Design review of an antibody Fv against a Vibrionaceae VOC domain protein

A loop phenylalanine marked this site on the target, a VOC domain-containing protein from Vibrionaceae. Several heavy-chain side chains of the starting antibody Fv gathered around its ring. All structures and binding effects here came from computation, and none was measured.

Target sequence: MKDITTTWQFDHLSVFSREEDETLLKLATVLGLHQGKRPAFPFPGRWFYQGKDALLHVVDVEDEAQVKLNHVAFRSEIPANRLMAKLDAAGFDFTLARVPEEGVVQVFLAVGTLLIELDVPDTDMPEDIPVVRSANQLKH

Starting Fv: VH: EVQLVESGGGLVQPGGSLRLSCAASGFTFLPFLTTWVRQAPGKGLEWVSYILLEGRFKYYADSVKGRFTISRDNSKNTLYLQMNSLRAEDTAVYYCARGLVYTPSGQLDVWGQGTLVTVSS VL: DIQMTQSPSSLSASVGDRVTITCQASQDISKRLNWYQQKPGKAPKLLIYDASRLQTGVPSRFSGSGSGTDFTFTISSLQPEDIATYYCQQSNEGSLTFGQGTKVEIK

The two are predicted to dock like this:
Amino acid sequence: MKDITTTWQFDHLSVFSREEDETLLKLATVLGLHQGKRPAFPFPGRWFYQGKDALLHVVDVEDEAQVKLNHVAFRSEIPANRLMAKLDAAGFDFTLARVPEEGVVQVFLAVGTLLIELDVPDTDMPEDIPVVRSANQLKH
Amino acid sequence: EVQLVESGGGLVQPGGSLRLSCAASGFTFLPFLTTWVRQAPGKGLEWVSYILLEGRFKYYADSVKGRFTISRDNSKNTLYLQMNSLRAEDTAVYYCARGLVYTPSGQLDVWGQGTLVTVSS
Amino acid sequence: DIQMTQSPSSLSASVGDRVTITCQASQDISKRLNWYQQKPGKAPKLLIYDASRLQTGVPSRFSGSGSGTDFTFTISSLQPEDIATYYCQQSNEGSLTFGQGTKVEIK
Repeated sequence: MKDITTTWQFDHLSVFSREEDETLLKLATVLGLHQGKRPAFPFPGRWFYQGKDALLHVVDVEDEAQVKLNHVAFRSEIPANRLMAKLDAAGFDFTLARVPEEGVVQVFLAVGTLLIELDVPDTDMPEDIPVVRSANQLKH
Repeated sequence: EVQLVESGGGLVQPGGSLRLSCAASGFTFLPFLTTWVRQAPGKGLEWVSYILLEGRFKYYADSVKGRFTISRDNSKNTLYLQMNSLRAEDTAVYYCARGLVYTPSGQLDVWGQGTLVTVSS
Repeated sequence: DIQMTQSPSSLSASVGDRVTITCQASQDISKRLNWYQQKPGKAPKLLIYDASRLQTGVPSRFSGSGSGTDFTFTISSLQPEDIATYYCQQSNEGSLTFGQGTKVEIK
């Protein structure tokens, strides 16, 4: 029986879009989303919020004729070491990024060409665990 | 294990061209920026170029703009650097490295061993 | 491009000494600064990210601090294996820039 007290919530959708794409901006308005603060990344973009939640992350591109999916992110309160153990047991390759300002570990994995981001608390993590981990390394 | 392995270095005449490759194993490029950093003999590290987000963003140091082209084939987990109009000052060990895209710090946490490019008559 | 100025360009110290290297950015880069160690003939190795965060597997004698434009890297007790060149690096506004490096030697 799986631990049903461990739930996953949708965190955000990330897309590529031209800055002037009016269809995406109209949709954001229909959904009641508001542009807000965004961390300084090495690429331009805009974040759109519902309340305090940045649900839509837009990467501003110049050469994309139409809006295109980048990645989907989920969040949970499952401890990062427990998430890694579940992913290892299921045979997934994944990589980690610790985000100390947020107290969060981001776990990235691919399902075909779809990139998935899983955000979990940075708790119960060994200090010496590698930032990048492959399930194939554990199988051998 | 996570590895980056450069290849394609060698001796080339000024004005010539060379294509470097960097093969990744143990991870996929999709969530990472990938970069070229060079080091001339006896000198410091010099950033050359990086590419991220399926090749949608490519950035170059001023010293190589118009002469070098970065590209990446995510299906082959391979990063490339096409170097044209080579000059003597392009002589260096060329490293590939990866960094995180979705955090602001941009640290380069995995590096290859480097490949030597010598531009000489 | 953002200019990164390291100081000093070289230093000699005894085993056990406290070593300090500074890095100054030409504009505010918040905490987006990383430190690398490079031993002769080897690729650089990440030591410190985000100004002060220790990379996995790096000894605790290494530390970093700073924000904005002024950053400091410290080796609390120099060991023989710490002989190397150290580089600061920023990534901001579509570029990566390294400092010129600091060569650390044993007296």

Numbering runs sequentially along each chain. Binder residues are marked heavy or light, and unmarked residues, such as that phenylalanine, F43, are the target's. Each design was compared with the parent sequence, the best found up to then.

The call for R to E at heavy position 56 with T to K at light position 56 was that predicted binding fell sharply. Heavy R56 had lain against F16 and V61 and formed a salt bridge with E64, while light T56 only grazed the target. The variant could not be placed reliably. Charge repulsion from E64 was plausible, though neither mutation was tested alone.

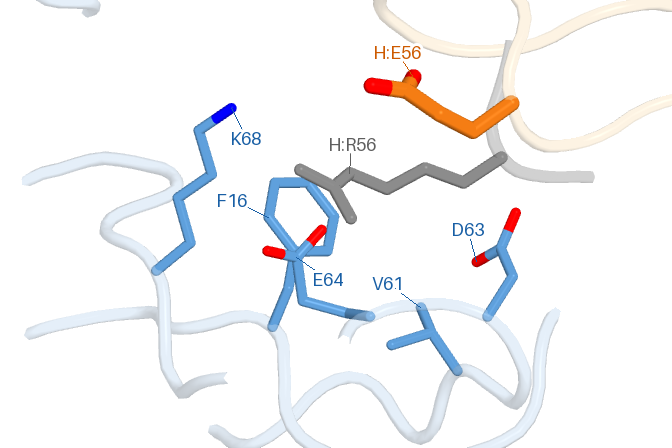
Heavy R to E at position 56, overlaid on the earlier pose near F16, V61, E64 and K68, with the old side chain gray, the new one orange and target residues blue. Each close-up shows one of several predicted models, with close polar atoms joined by dashes; the discussion ignores those that don't recur across predictions.

Introduced into the binder, T to R at heavy position 103 compromised predicted affinity. The threonine, in CDR-H3, had brushed F41, A97, V99 and Q106. The arginine variant had no dependable binding geometry, perhaps because a long side chain did not fit there.

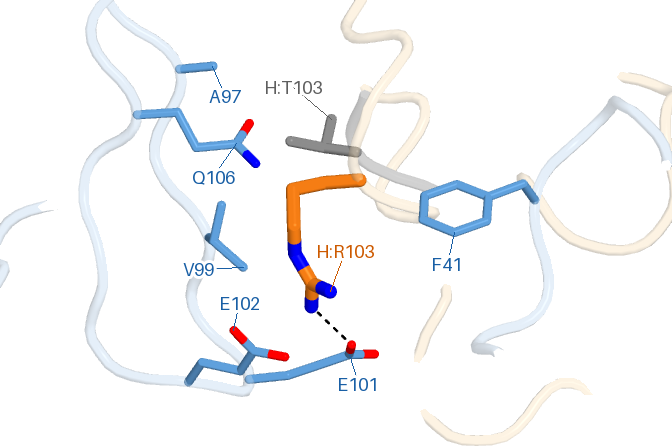
Heavy T to R at position 103, near F41, A97, V99 and Q106.

With L to I at heavy position 53 and T to I at heavy position 103, the binder was predicted to bind much more loosely. Heavy L53 had nestled among F16, F43 and V59. No trustworthy complex emerged, so either earlier branching at 53 or the lost hydroxyl at 103 could have been responsible.

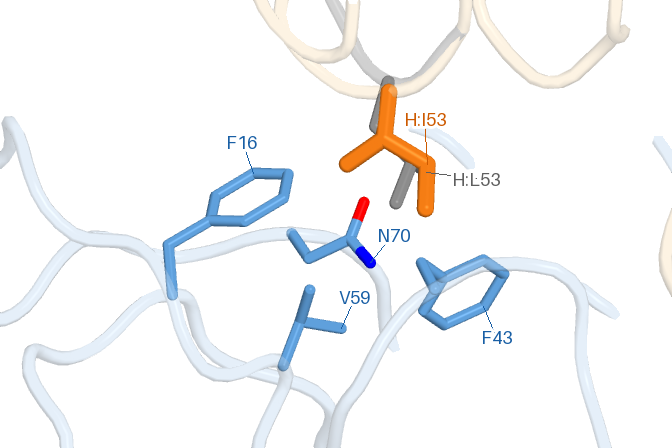
Heavy L to I at position 53, overlaid on the earlier pose near F16, F43 and V59.

Y to N at light position 49 brought no real change from the parent sequence in predicted binding. This framework tyrosine had skimmed R98 and P100, and the asparagine made no lasting contact, although heavy Y102 picked up L115. The ring seemed to contribute little. The starting Fv remained the parent sequence.

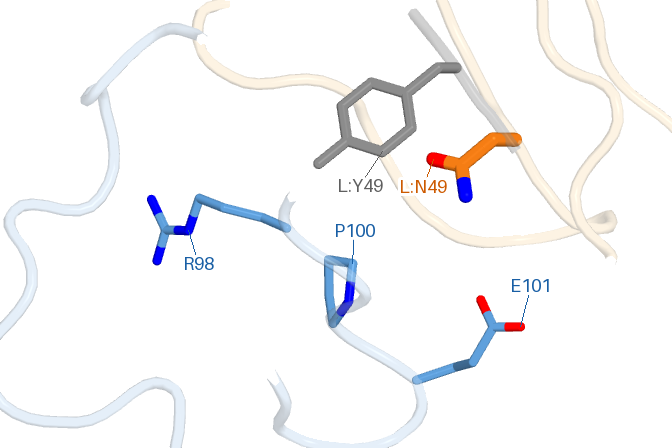
Light Y to N at position 49, near R98, P100 and E101.

With L to S at heavy position 52, the modelled grip was far looser than before. The leucine, in CDR-H2, had rested against F43, and the serine variant found no reliable placement. A small polar group was probably poor cover for that aromatic ring.

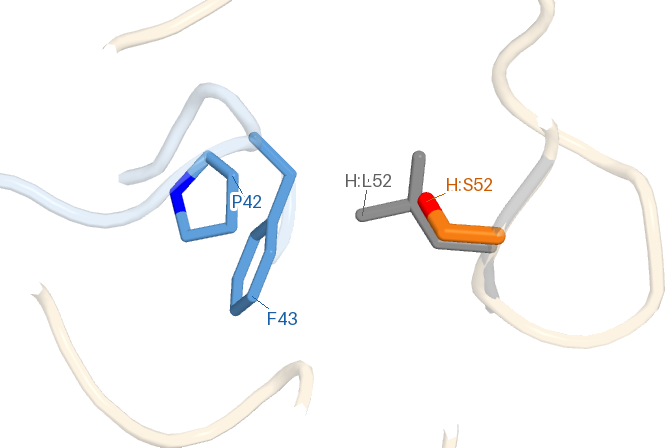
Heavy L to S at position 52, near P42 and F43.

For T to D at heavy position 28, Y to N at light position 49 and R to S at light position 53, predicted binding was up by a wide margin. The binder shifted, and heavy D28 reached A135 and L138, hydrogen bonding to the L138 backbone, where threonine had made no stable contact. Light N49 hydrogen bonded to E101, and light S53 met E101 where arginine had touched P100. Smaller polar side chains may have let the light chain settle against this acidic helix. All three mutations entered the parent sequence.

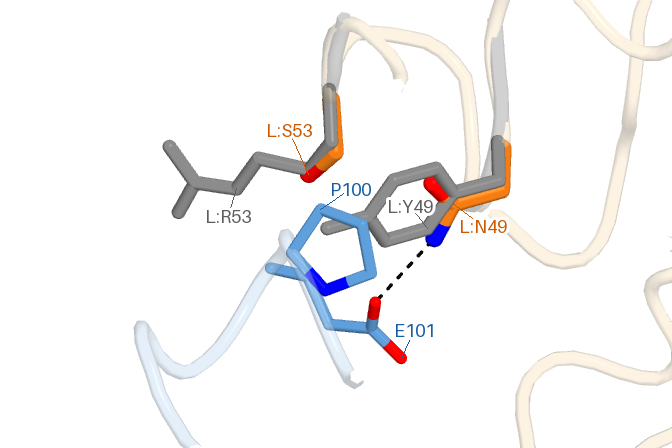
Light R to S at position 53 and Y to N at position 49, near P100 and E101, with the old binder overlaid on the new pose.

Introducing D to M at heavy position 28 conserved predicted affinity. Methionine kept L138, lost A135 and reached T95, F108 and L109, with a backbone hydrogen bond to T95. The position apparently accepted either charged or hydrophobic chemistry. The parent sequence kept its aspartate.

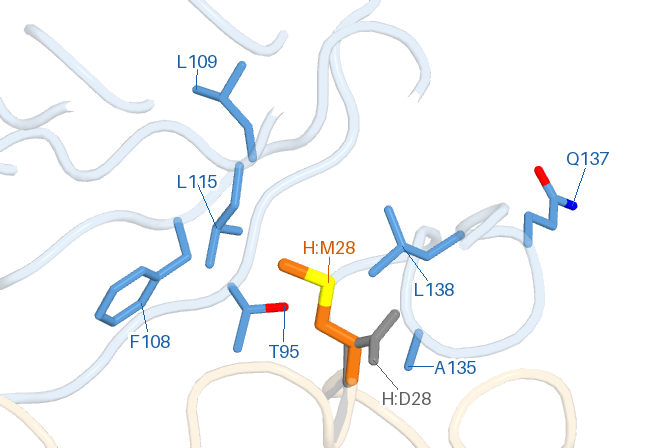
Heavy D to M at position 28, near T95, F108, L109, A135 and L138.

Once F to Y at heavy position 27 was made, the binder was expected to bind more loosely. Phenylalanine had only grazed T95 and V132, and tyrosine held no contact. The binder moved, parting heavy P31 from F108 and heavy F32 from A97, so the added hydroxyl may have acted indirectly by disturbing CDR-H1.

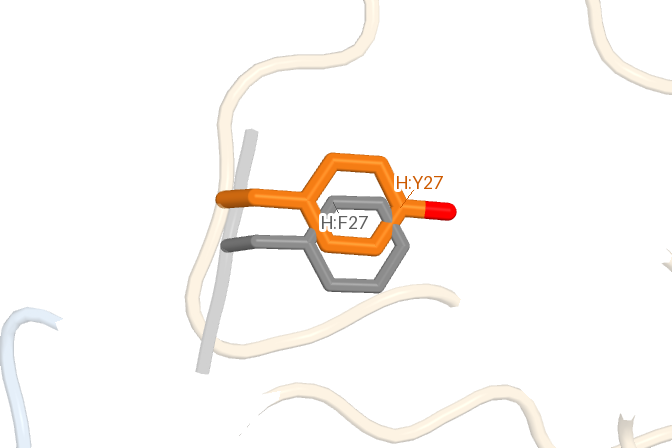
Heavy F to Y at position 27, with the old binder overlaid on the new pose and no target residue close enough to draw.

N to Y at light position 49 was a large predicted regression from the parent sequence. Tyrosine again skimmed R98 and P100, the binder shifted, and light N49's hydrogen bond to E101 vanished, as did the E101 contacts of heavy T103 and light S53. Asparagine had been neutral in the starting Fv, so its value seemed to depend on one or both of the mutations that came with it.

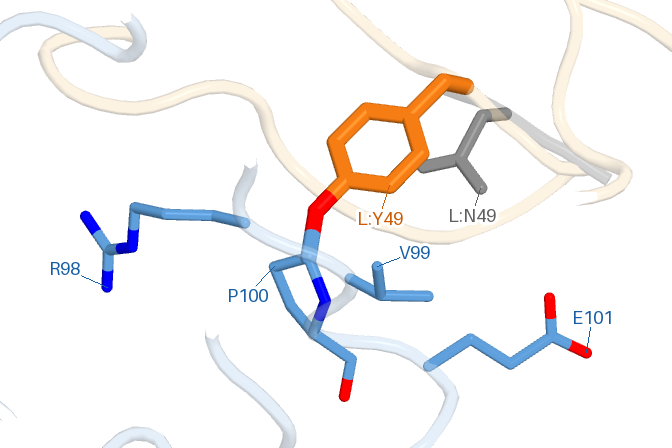
Light N to Y at position 49, near R98, P100 and E101.

With heavy-chain mutations L to W at position 33, L to F at position 52 and R to Y at position 56, the predicted grip was much looser. Heavy W33 pressed on P42, which leucine had only brushed, and heavy F52 kept F43. Heavy Y56 traded salt bridges to D63 and E64 for a hydrogen bond to E64. The binder shifted, and heavy Y50 and Y59 lost P42. Crowding or the lost charge could have explained the result.

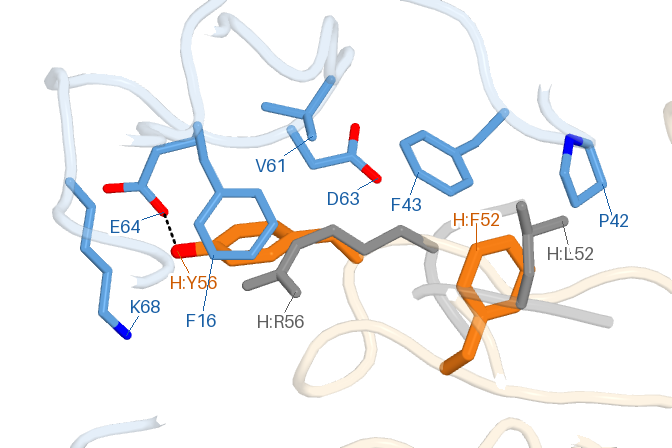
Heavy R to Y at position 56 and L to F at position 52, near F16, P42, F43, D63 and E64.

The call for F to L at heavy position 29 with P to Y at heavy position 31 was that predicted binding rose. Neither residue at 29 held the target. Heavy Y31 lay against T95 and F108, where proline had met F108 and L138, and heavy Y102 regained F43. A broad ring plausibly suited this strand surface, though the mutations were not separated. Both joined the parent sequence.

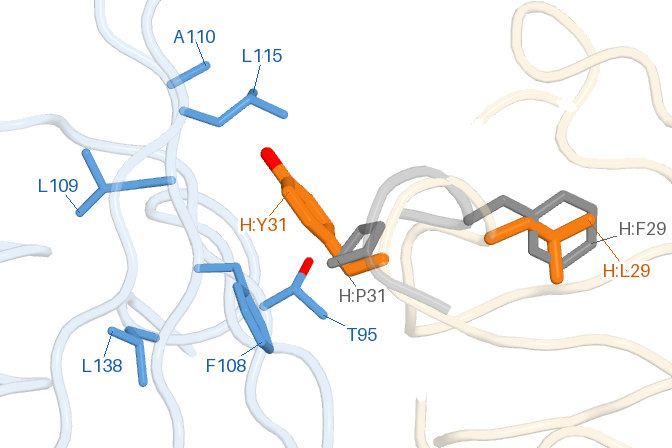
Heavy P to Y at position 31 and F to L at position 29, with T95, F108, L115 and L138.

Introduced together in the heavy chain, F to M at position 27, Y to S at position 59 and Y to N at position 102 severely compromised predicted affinity. No credible complex was modelled. Heavy F27 and Y59 had made only glancing contacts, whereas heavy Y102 had touched F43, H71 and F108 and hydrogen bonded to N70, making its loss the likeliest cause.

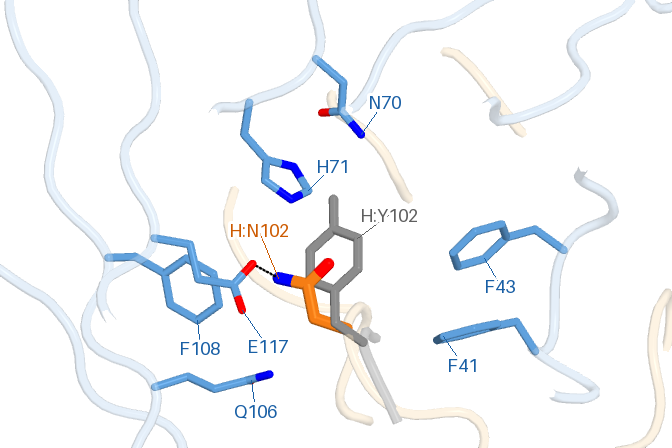
Heavy Y to N at position 102, near F43, N70, H71, Q106 and F108.

With F to V at heavy position 27, F to L at heavy position 32 and T to D at light position 56, the binder was predicted to bind far more loosely. Heavy V27 met V132 more firmly, and light D56 kept E127 while adding a salt bridge to R98. However, heavy L32 lost the phenylalanine's hold on T95 and A97, and heavy Y31 left F108. Those losses may have outweighed the gains at the rim.

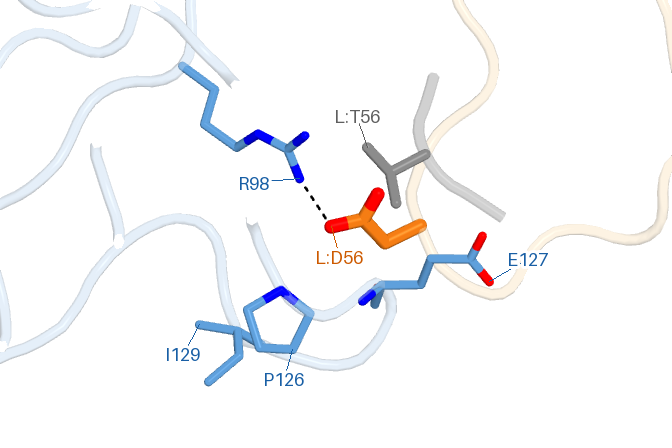
Light T to D at position 56, near R98 and E127.

R to G at heavy position 56 with F to W at heavy position 57 was a steep predicted regression, and the binder's placement was uncertain. Glycine could not supply the arginine's F16 contact or E64 salt bridge. Tryptophan may also have been too large for the space heavy F57 had filled among F43, P44, V59 and V61.

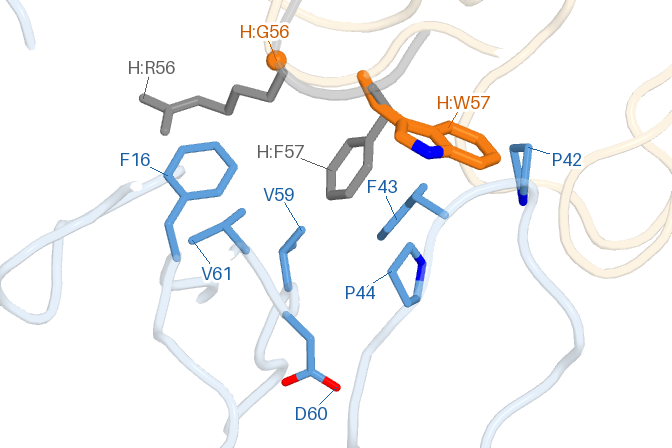
Heavy F to W at position 57 and R to G at position 56, overlaid on the earlier pose near F16, F43, P44, V59 and V61.

With F to L at heavy position 27, Y to D at heavy position 31 and S to T at light position 53, the modelled grip was looser. Heavy L27 settled against V132, but heavy D31 gave up T95 and F108. Light T53 kept P100 but lost E101, and the hydrogen bonds from light N49 and heavy T103 to E101 disappeared. Either weakened patch could have been the cause.

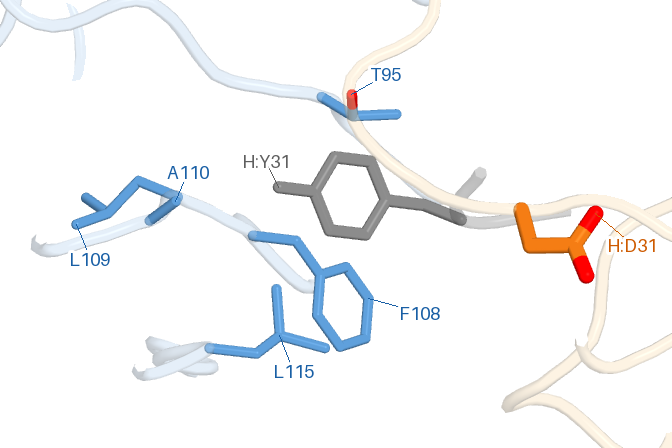
Heavy Y to D at position 31, near T95, F108 and L115.

For R to P at light position 32, predicted binding was up. The arginine, in CDR-L1, had touched A40, while proline made no persistent contact. Light E93 gained P42 and heavy V2 lost V131, which did not clearly explain the improvement. The mutation was kept.

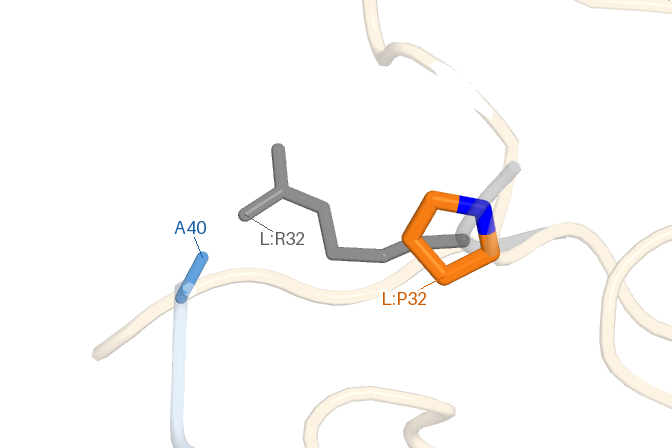
Light R to P at position 32, near A40.

That design was the best overall, with a confidently modelled interface and far better predicted binding than the start. It carried heavy D28, L29 and Y31 and light P32, N49 and S53.

Final Fv: VH: EVQLVESGGGLVQPGGSLRLSCAASGFDLLYFLTTWVRQAPGKGLEWVSYILLEGRFKYYADSVKGRFTISRDNSKNTLYLQMNSLRAEDTAVYYCARGLVYTPSGQLDVWGQGTLVTVSS VL: DIQMTQSPSSLSASVGDRVTITCQASQDISKPLNWYQQKPGKAPKLLINDASSLQTGVPSRFSGSGSGTDFTFTISSLQPEDIATYYCQQSNEGSLTFGQGTKVEIK

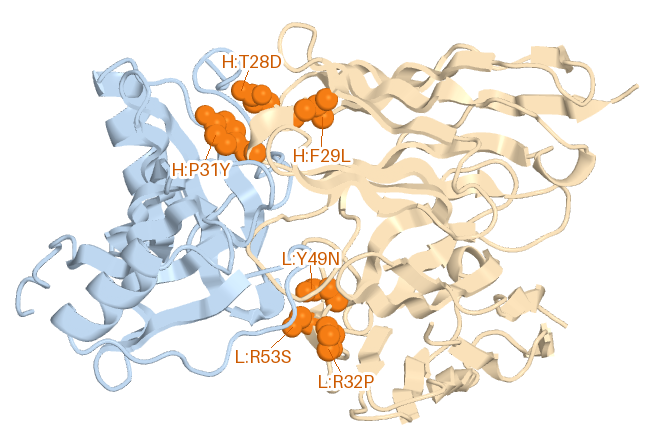
The final complex, with the target pale blue, the binder pale orange and side chains that differ from the start as orange spheres.

The predictions favored hydrophobic cover around F43, supplied by heavy L52, L53, F57, V101 and Y102, with the tyrosine also hydrogen bonding to N70. They favored aromatics at heavy 31 and 32 over T95, A97 and F108, and arginine at heavy 56 facing E64. E101 was best met by small polar side chains, namely light N49 and S53 and heavy T103 and S105. Heavy 28 was tolerant, and proline beat arginine at light 32. The clearest things to avoid were serine at heavy 52, arginine at heavy 103, tyrosine at heavy 27 and, once the E101 contacts had formed, tyrosine at light 49. Designs that replaced heavy R56, F57 or Y102 also fared badly, though always with other mutations present.